Designing an antibody Fv against a GntR repressor from Paenarthrobacter nicotinovorans

A helical surface crowded with glutamates and arginines is awkward to bind. Charged side chains are comfortable in water, so an antibody that covers them has to repay the lost hydration with well-placed partners. Here that surface belongs to the probable D-xylose utilization operon transcriptional repressor (gntR) of Paenarthrobacter nicotinovorans.

Target: MDATSKRLTRTTVASQVRDFIVMEIAQGRLPLGAPVREMEIAAQLGTSQTPVREAFRELAALGLLESRIHVGTRVRQLAEKDLVEAVPIRSALEGIAGRLAANNYHKHAEEVRGSFEAMKEVAEGGDRRVFAAASTTFHRSVVRAAENASLLRAWNALGIEVMTILAMASSDIPLDDAAESHRPIVDALEAGDPELAEHALTHHVAAYLPATAHSNGGVDAAVQAS

Starting Fv: VH: EVQLVESGGGLVQPGGSLKLSCAASGFTFSGYAMNWVRQAPGKGLEWVARIRSKANSYATYYADSVKDRFTISRDDSKNTAYLQMNNLKTEDTAVYYCARNPYKYLSHFDYWGQGTLVTVSS VL: QTVVTQEPSLTVSPGGTVTLTCGSSTGAVTEGYYPNWVQQKPGQAPRGLIGNTYNKHSGTPARFSGSLLGGKAALTLSGVQPEDEAEYYCLLYYGGAWVFGGGTKLTVL

Backbone model:
């Protein structure tokens, strides 16, 4: 944890604007689909439009904002379809990660257990943006424990933190429950049981799907594939 | 059993104020978003306001028609949501329902109260 | 001015099939509008039937289904029963706000 190196401590105004907007989205004060205007953000933060425009471009590239010609910039509206498409892929990648990580856990136990405990601590504070980051860090620690660079690269490309922030902005999931739901993953890894770890991660990731359309068949097919 | 019971309705003059309550039981109230929805006599439903859980910083949302006049709030220790209505107008006359959203990001109104009537008339 | 549009009334025979639609003035309705369907019988409080386009409440009869159809949200009743005579409201999510449609009065003859 050398995140506070003095050689790397200056943040740009644009990065501060970005972090502010992410916090507003994560806390639901800036709702999904809501317009976001450069002049209004600049006025609110007491800055010029240049760093705000830079932050908007970065957030659009990350998938948190979207711009449309003649319509303007809005917070990206997360649809159930986006989750239905992404969750099976994430579930498959993290299932494989759990199976591989179970054999390597002793070398990664401090990182995995530490990130789980950090996530639980953050949940108590109630900050949903911080929780989304902590949850993503935990899942990444499991993927790292798989010791498969190609898997980690593929996993990193999914935009998990962005999806988690957007999902949290659309729901009222209690953070303590969300954090505790990760315990079966840690238990399976500590047991060194590859099959149990694969199942725990696959099941956990599938539970991110909305409690949806189980009688309709679409989302149910993805959830039931485990 | 999930129950939502609205109270505080009544007759009020234009420009007046009124505070509605929604008492909840049968579920862990603090984990759910709460909404107010109204229905003018002989008319359809109109969403009014939503308040999220403590885990979501009690974020609030309002219909444009009531923004700056109405304030939604909650007291989790009393399992109660509130709607403070100020500067009331005759077009605010309606039955006011409270309704619950599930705690996952299913955005639907699963349980509703029986409503409380607000009449704004001189 | 955002408007959610529903058929004002529809009629169906018992055992028949009917589809109610829900359109948006802002363009095609997608899952990102979180389409919801609510039933209200005369003199009663509303009750939720379907959320997030497809998702039935635990008490919603199997004959109800939600879908997207031709750029609109749709509620289909297959094998309509006399007790389905009610007013049906659609509501859509617009960046922090919910907007109800005007309601469809379903008559079962």

Every structure and binding outcome below is computed, not measured. Binder residues carry HC or LC for heavy or light chain, unprefixed residues are the target's, and numbering is sequential along each chain. Each variant is built on and compared with the incumbent, the best design so far. Initially that is the starting Fv, which has no reliable predicted binding mode.

1. With LC E31→D and LC G32→S in CDR-L1, plus LC N52→D in CDR-L2, predicted affinity stays just as poor. Neither design docks convincingly, so there are no contacts to interpret, and the incumbent stays.

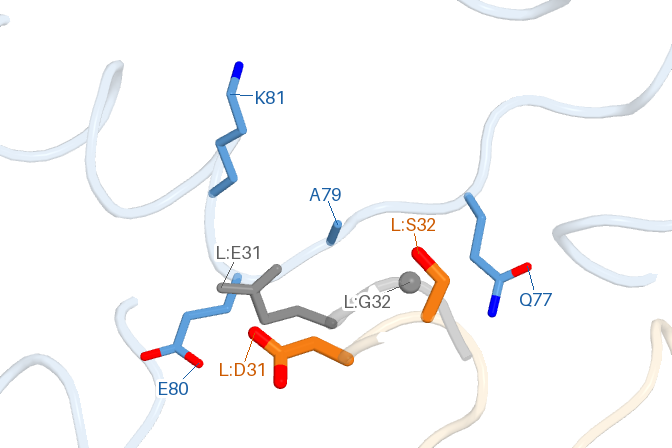
LC E31→D and LC G32→S near target Q77, E80 and K81, with old side chains gray, new ones orange and target residues blue. In every panel, a dashed line is a polar contact in that particular model; the discussion ignores those that don't recur across predictions.

2. LC E31→D and LC G32→S versus the incumbent: a large predicted advantage to the variant. A defined pose appears, in which LC D31 forms salt bridges with R140 and R144 and a hydrogen bond to T137, while LC S32 hydrogen-bonds to E111 and R144. A carboxylate beside a small hydroxyl seems to suit this patch of mixed charge. Both substitutions are kept and share the credit. Variant 1 differs only by LC N52→D, which marks that substitution as harmful here.

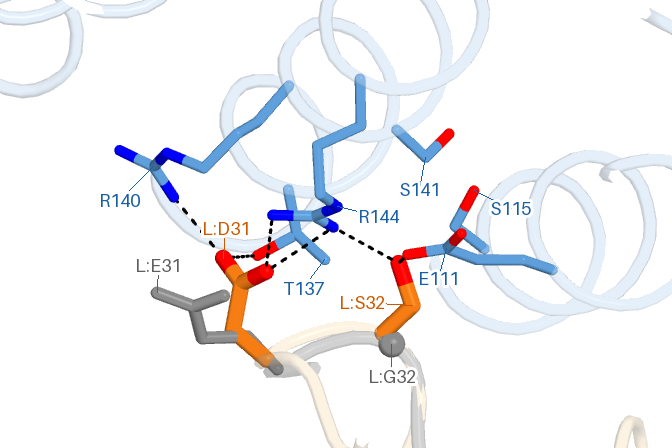
LC E31→D and LC G32→S with target E111, T137, R140 and R144, the old binder overlaid on the new pose.

3. For HC R52→N with HC A55→Y in CDR-H2, predicted binding deteriorates sharply. In the incumbent, HC R52 pairs with E121 and E124, and HC A55 rests against E124. The variant has no dependable pose. Lost charge pairing is a likely cause, though the bulky tyrosine may contribute.

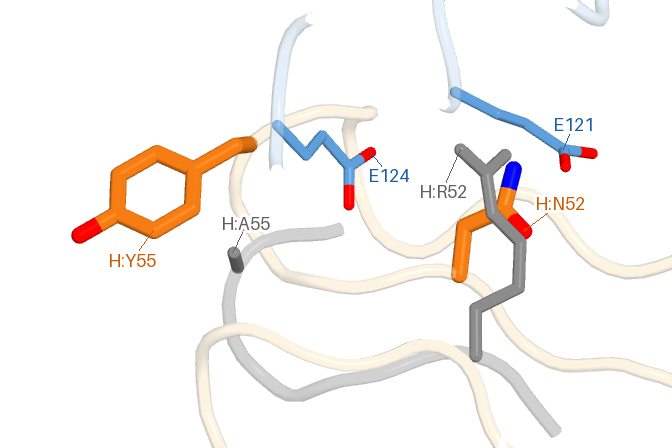
HC R52→N and HC A55→Y with target E121 and E124.

4. Once HC N101→V in CDR-H3 and LC N52→D are made, the modelled interaction is badly undermined. Neither asparagine holds a steady target contact, so lost contacts do not explain why docking becomes uncertain. Given variant 1, the aspartate is the main suspect.

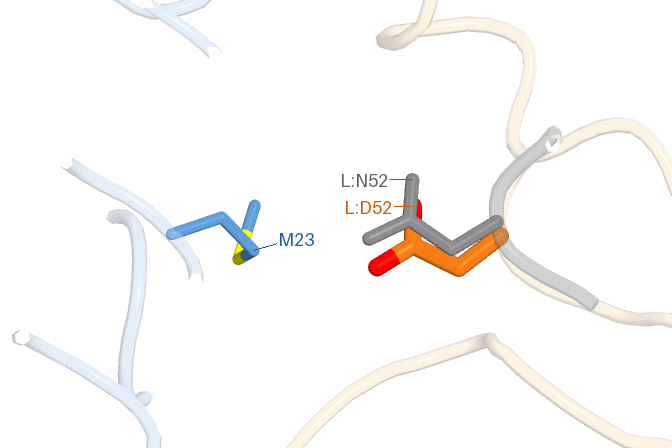
LC N52→D near target M23, the old binder overlaid on the new pose.

5. As a result of LC S32→A and LC N52→D, predicted affinity falls steeply, and no credible pose remains. Alanine lacks the hydroxyl that serine offers E111 and R144, but its cost cannot be separated from that of LC N52→D.

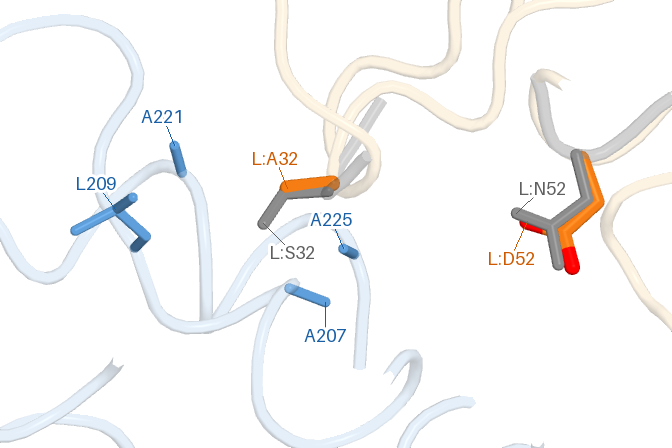
LC S32→A and LC N52→D with target A207, L209, A221 and A225, the old binder overlaid on the new pose.

6. LC T30→Q and LC Y34→N versus the incumbent: a large computed advantage to the incumbent. In CDR-L1, LC T30 hydrogen-bonds to E111 and R144, and LC Y34 lies against A118 and T137. The variant cannot be placed reliably, perhaps because glutamine is too long, because the aromatic ring is gone, or both.

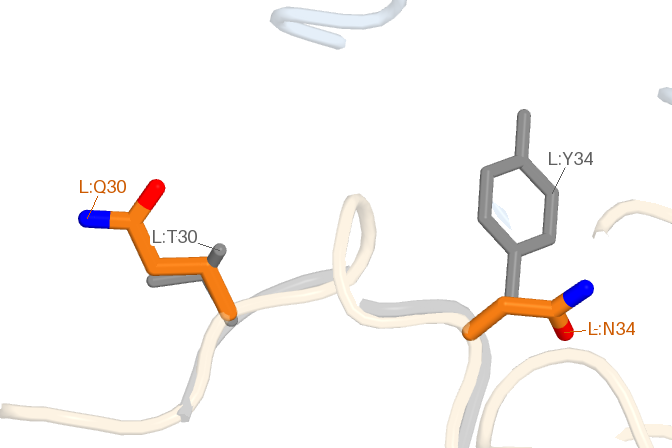
LC T30→Q and LC Y34→N, the old binder overlaid on the new pose, with no target residue close enough to draw.

7. For HC N101→R with LC N52→S and LC N55→D, predicted binding improves. HC R101 reaches E121, where a positive charge plausibly suits the acidic surroundings. In CDR-L2, LC D55 gives up the asparagine's hydrogen bond to R29 and only grazes M23, while HC Y103 leaves G125. LC S52 makes no steady contact, and its acceptance suggests that the trouble with aspartate there is its charge. All three substitutions carry forward, their individual contributions unknown.

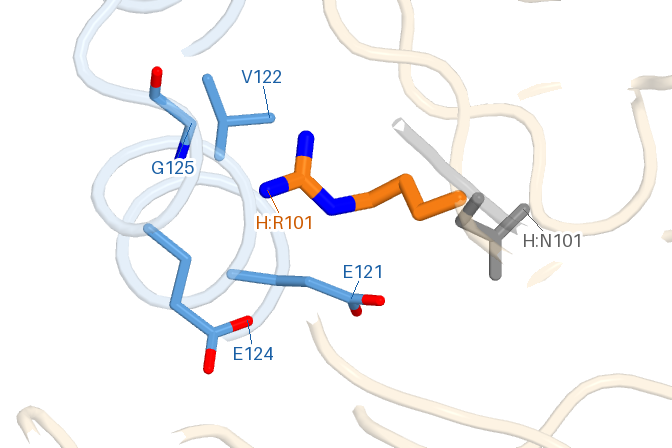
HC N101→R with target E121, V122, E124 and G125.

8. Once HC L106→F in CDR-H3, LC D31→E and LC D55→N are made, the predicted interaction is greatly weakened. HC F106 keeps leucine's contacts with A118, E121 and V122, LC N55 regains R29, and HC R101 gains a salt bridge to E124. LC E31 still pairs with R140 and R144 but loses the hydrogen bond to T137, while LC T30 and LC S32 lose theirs to R144. Glutamate's extra methylene may upset that network, although it is not tested alone.

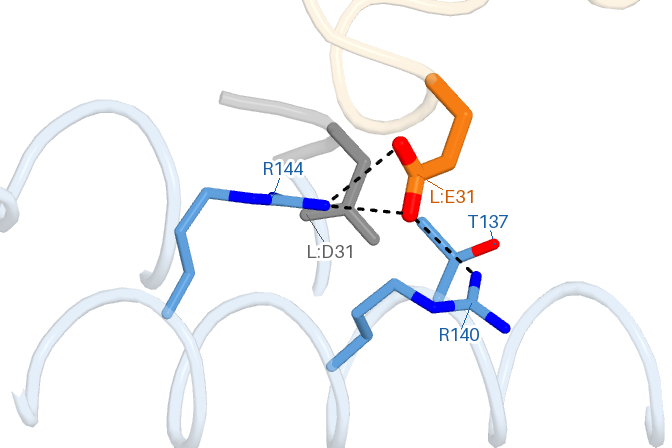
LC D31→E with target T137, R140 and R144.

9. As a result of LC S32→F alone, expected affinity drops sharply. Serine fits against E111 and hydrogen-bonds to it and R144, whereas phenylalanine leaves no trustworthy pose. A large nonpolar ring probably has neither room nor suitable partners there.

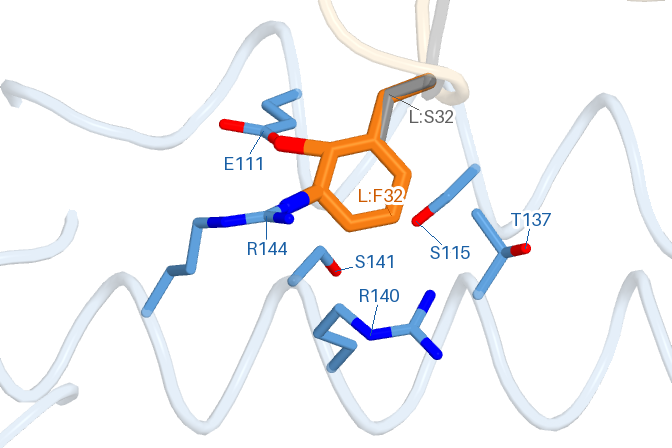
LC S32→F with target E111, S115 and R144, the old binder overlaid on the new pose.

10. HC K54→T, HC A59→D and HC R101→N versus the incumbent: a predicted tie, so none is kept. The two CDR-H2 positions have no steady target contact before or after. HC N101 lets go of E121 and HC L106 of V122, but HC Y103 meets G125 and HC Y105 meets V130. These shifts may offset each other, and the arginine appears dispensable in this combination.

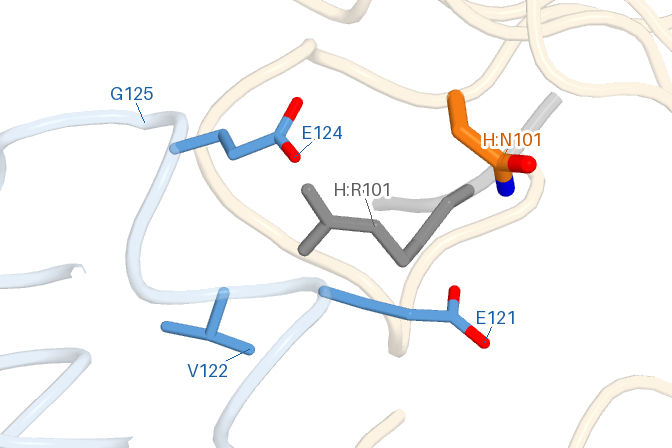
HC R101→N with target E121, V122, E124 and G125.

11. For HC L106→F, HC S107→L and LC K56→R, modelled binding is about unchanged. HC F106 retains V122 but loses A118 and E121, and HC L107, like the serine, finds no steady partner. LC R56 brushes F20 and L45, and HC R101 gains a salt bridge to E124. Gains and losses seem to balance, and the incumbent stays.

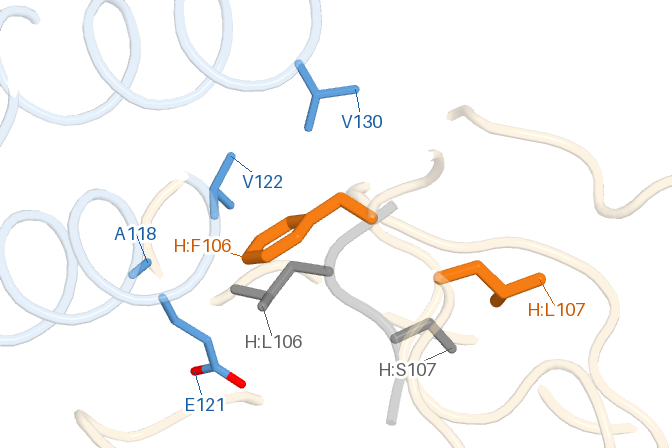
HC L106→F and HC S107→L with target A118, E121, V122 and V130.

12. Once HC S107→L is made by itself, the predicted interaction is strengthened, and the substitution is kept. This CDR-H3 leucine takes over contact with E121 from HC L106, probably covering the glutamate's aliphatic stem as serine cannot. The other two substitutions in variant 11 together appear to cancel this benefit.

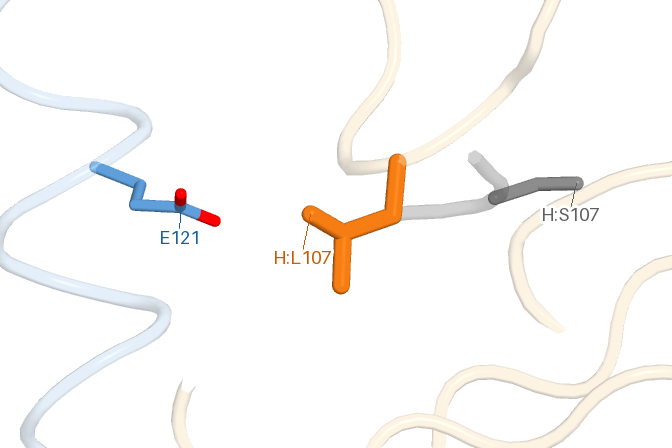
HC S107→L with target E121.

13. As a result of HC A55→K and HC L106→F, computed affinity decreases. Where alanine has no steady contact, HC K55 touches E124 and pairs with D176. However, HC F106 leaves V122 for Q27, V130 and A133, and hydrogen bonds from HC R52 to the K120 backbone and from LC T26 to E110 disappear. The added charge pairing apparently does not repay the rearrangement.

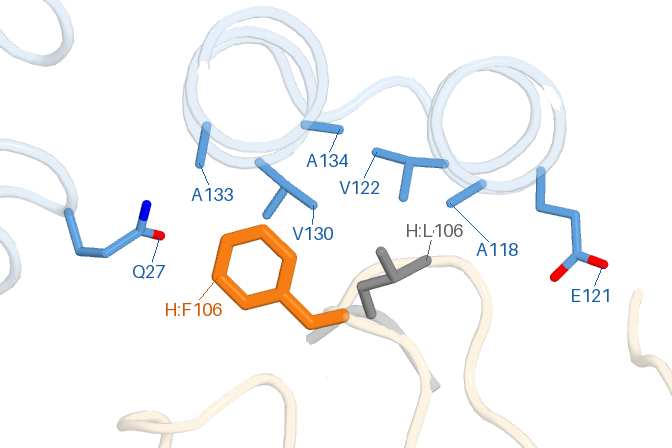
HC L106→F with target Q27, V122, V130 and A133.

14. HC P102→R, HC L106→F and LC K56→R versus the incumbent: a large predicted advantage to the incumbent. LC R56 turns a glancing contact with Q44 into a hydrogen bond to its backbone. But HC F106 trades V122 for M23, Q27, V130 and A133, and HC R52 loses its bonds to K120 and E124. Neither HC P102 nor HC R102 steadily touches the target, so any effect there may come through the shape of CDR-H3.

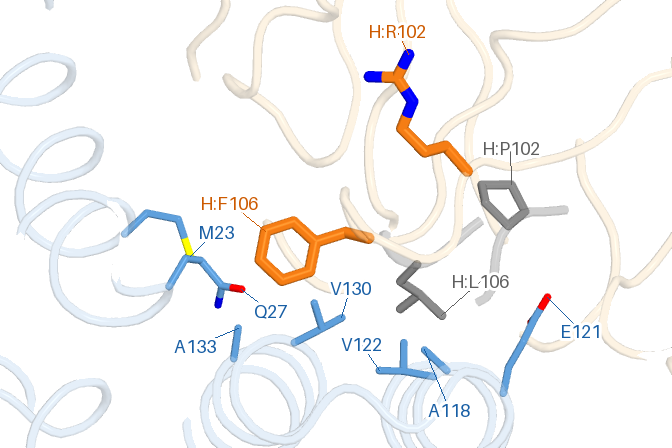
HC P102→R and HC L106→F with target M23, Q27, V122, V130 and A133.

15. For LC N36→Y in CDR-L1, predicted binding deteriorates. Neither side chain engages the target steadily, yet LC D31 loses its hydrogen bond to T137, and HC R52 and HC N56 rearrange theirs around K120, E121 and E124. The larger ring probably acts indirectly, by shifting how the loops sit.

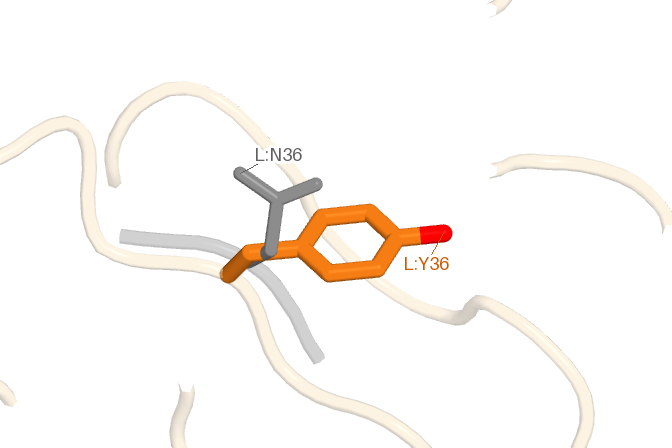
LC N36→Y, with no target residue close enough to draw.

The best design overall is variant 12, carrying HC N101→R, HC S107→L, LC E31→D, LC G32→S, LC N52→S and LC N55→D. It is predicted to bind far better than the start, with moderate confidence in the modelled interface.

Final Fv: VH: EVQLVESGGGLVQPGGSLKLSCAASGFTFSGYAMNWVRQAPGKGLEWVARIRSKANSYATYYADSVKDRFTISRDDSKNTAYLQMNNLKTEDTAVYYCARRPYKYLLHFDYWGQGTLVTVSS VL: QTVVTQEPSLTVSPGGTVTLTCGSSTGAVTDSYYPNWVQQKPGQAPRGLIGSTYDKHSGTPARFSGSLLGGKAALTLSGVQPEDEAEYYCLLYYGGAWVFGGGTKLTVL

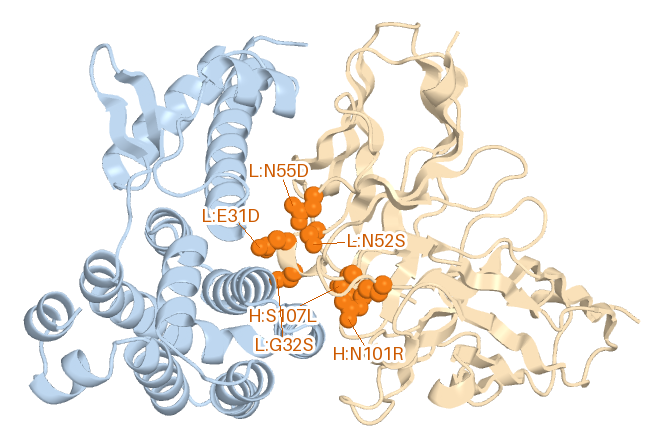
The final complex, with the target pale blue, the binder pale orange and side chains that differ from the start as orange spheres.

For this target, the predictions favor short polar side chains in CDR-L1: aspartate at LC 31 for T137, R140 and R144, flanked by the hydroxyls of LC T30 and LC S32 for E111 and R144. Nearby, the tyrosines LC Y33, LC Y34, LC Y93 and LC Y94 line the helical surface from E110 to E121. The acidic E121 and E124 are best met by positive charge, supplied by HC R50 and HC R52, with leucines at HC 106 and HC 107 against V122 and E121. In the final model LC D55 also pairs with R29, though it sits near the like-charged E24.

The predictions disfavor aspartate at LC 52, phenylalanine at LC 32 and tyrosine at LC 36. On weaker evidence, drawn from combined substitutions, they also argue against glutamate at LC 31, phenylalanine at HC 106, and replacing HC R52, LC T30 or LC Y34.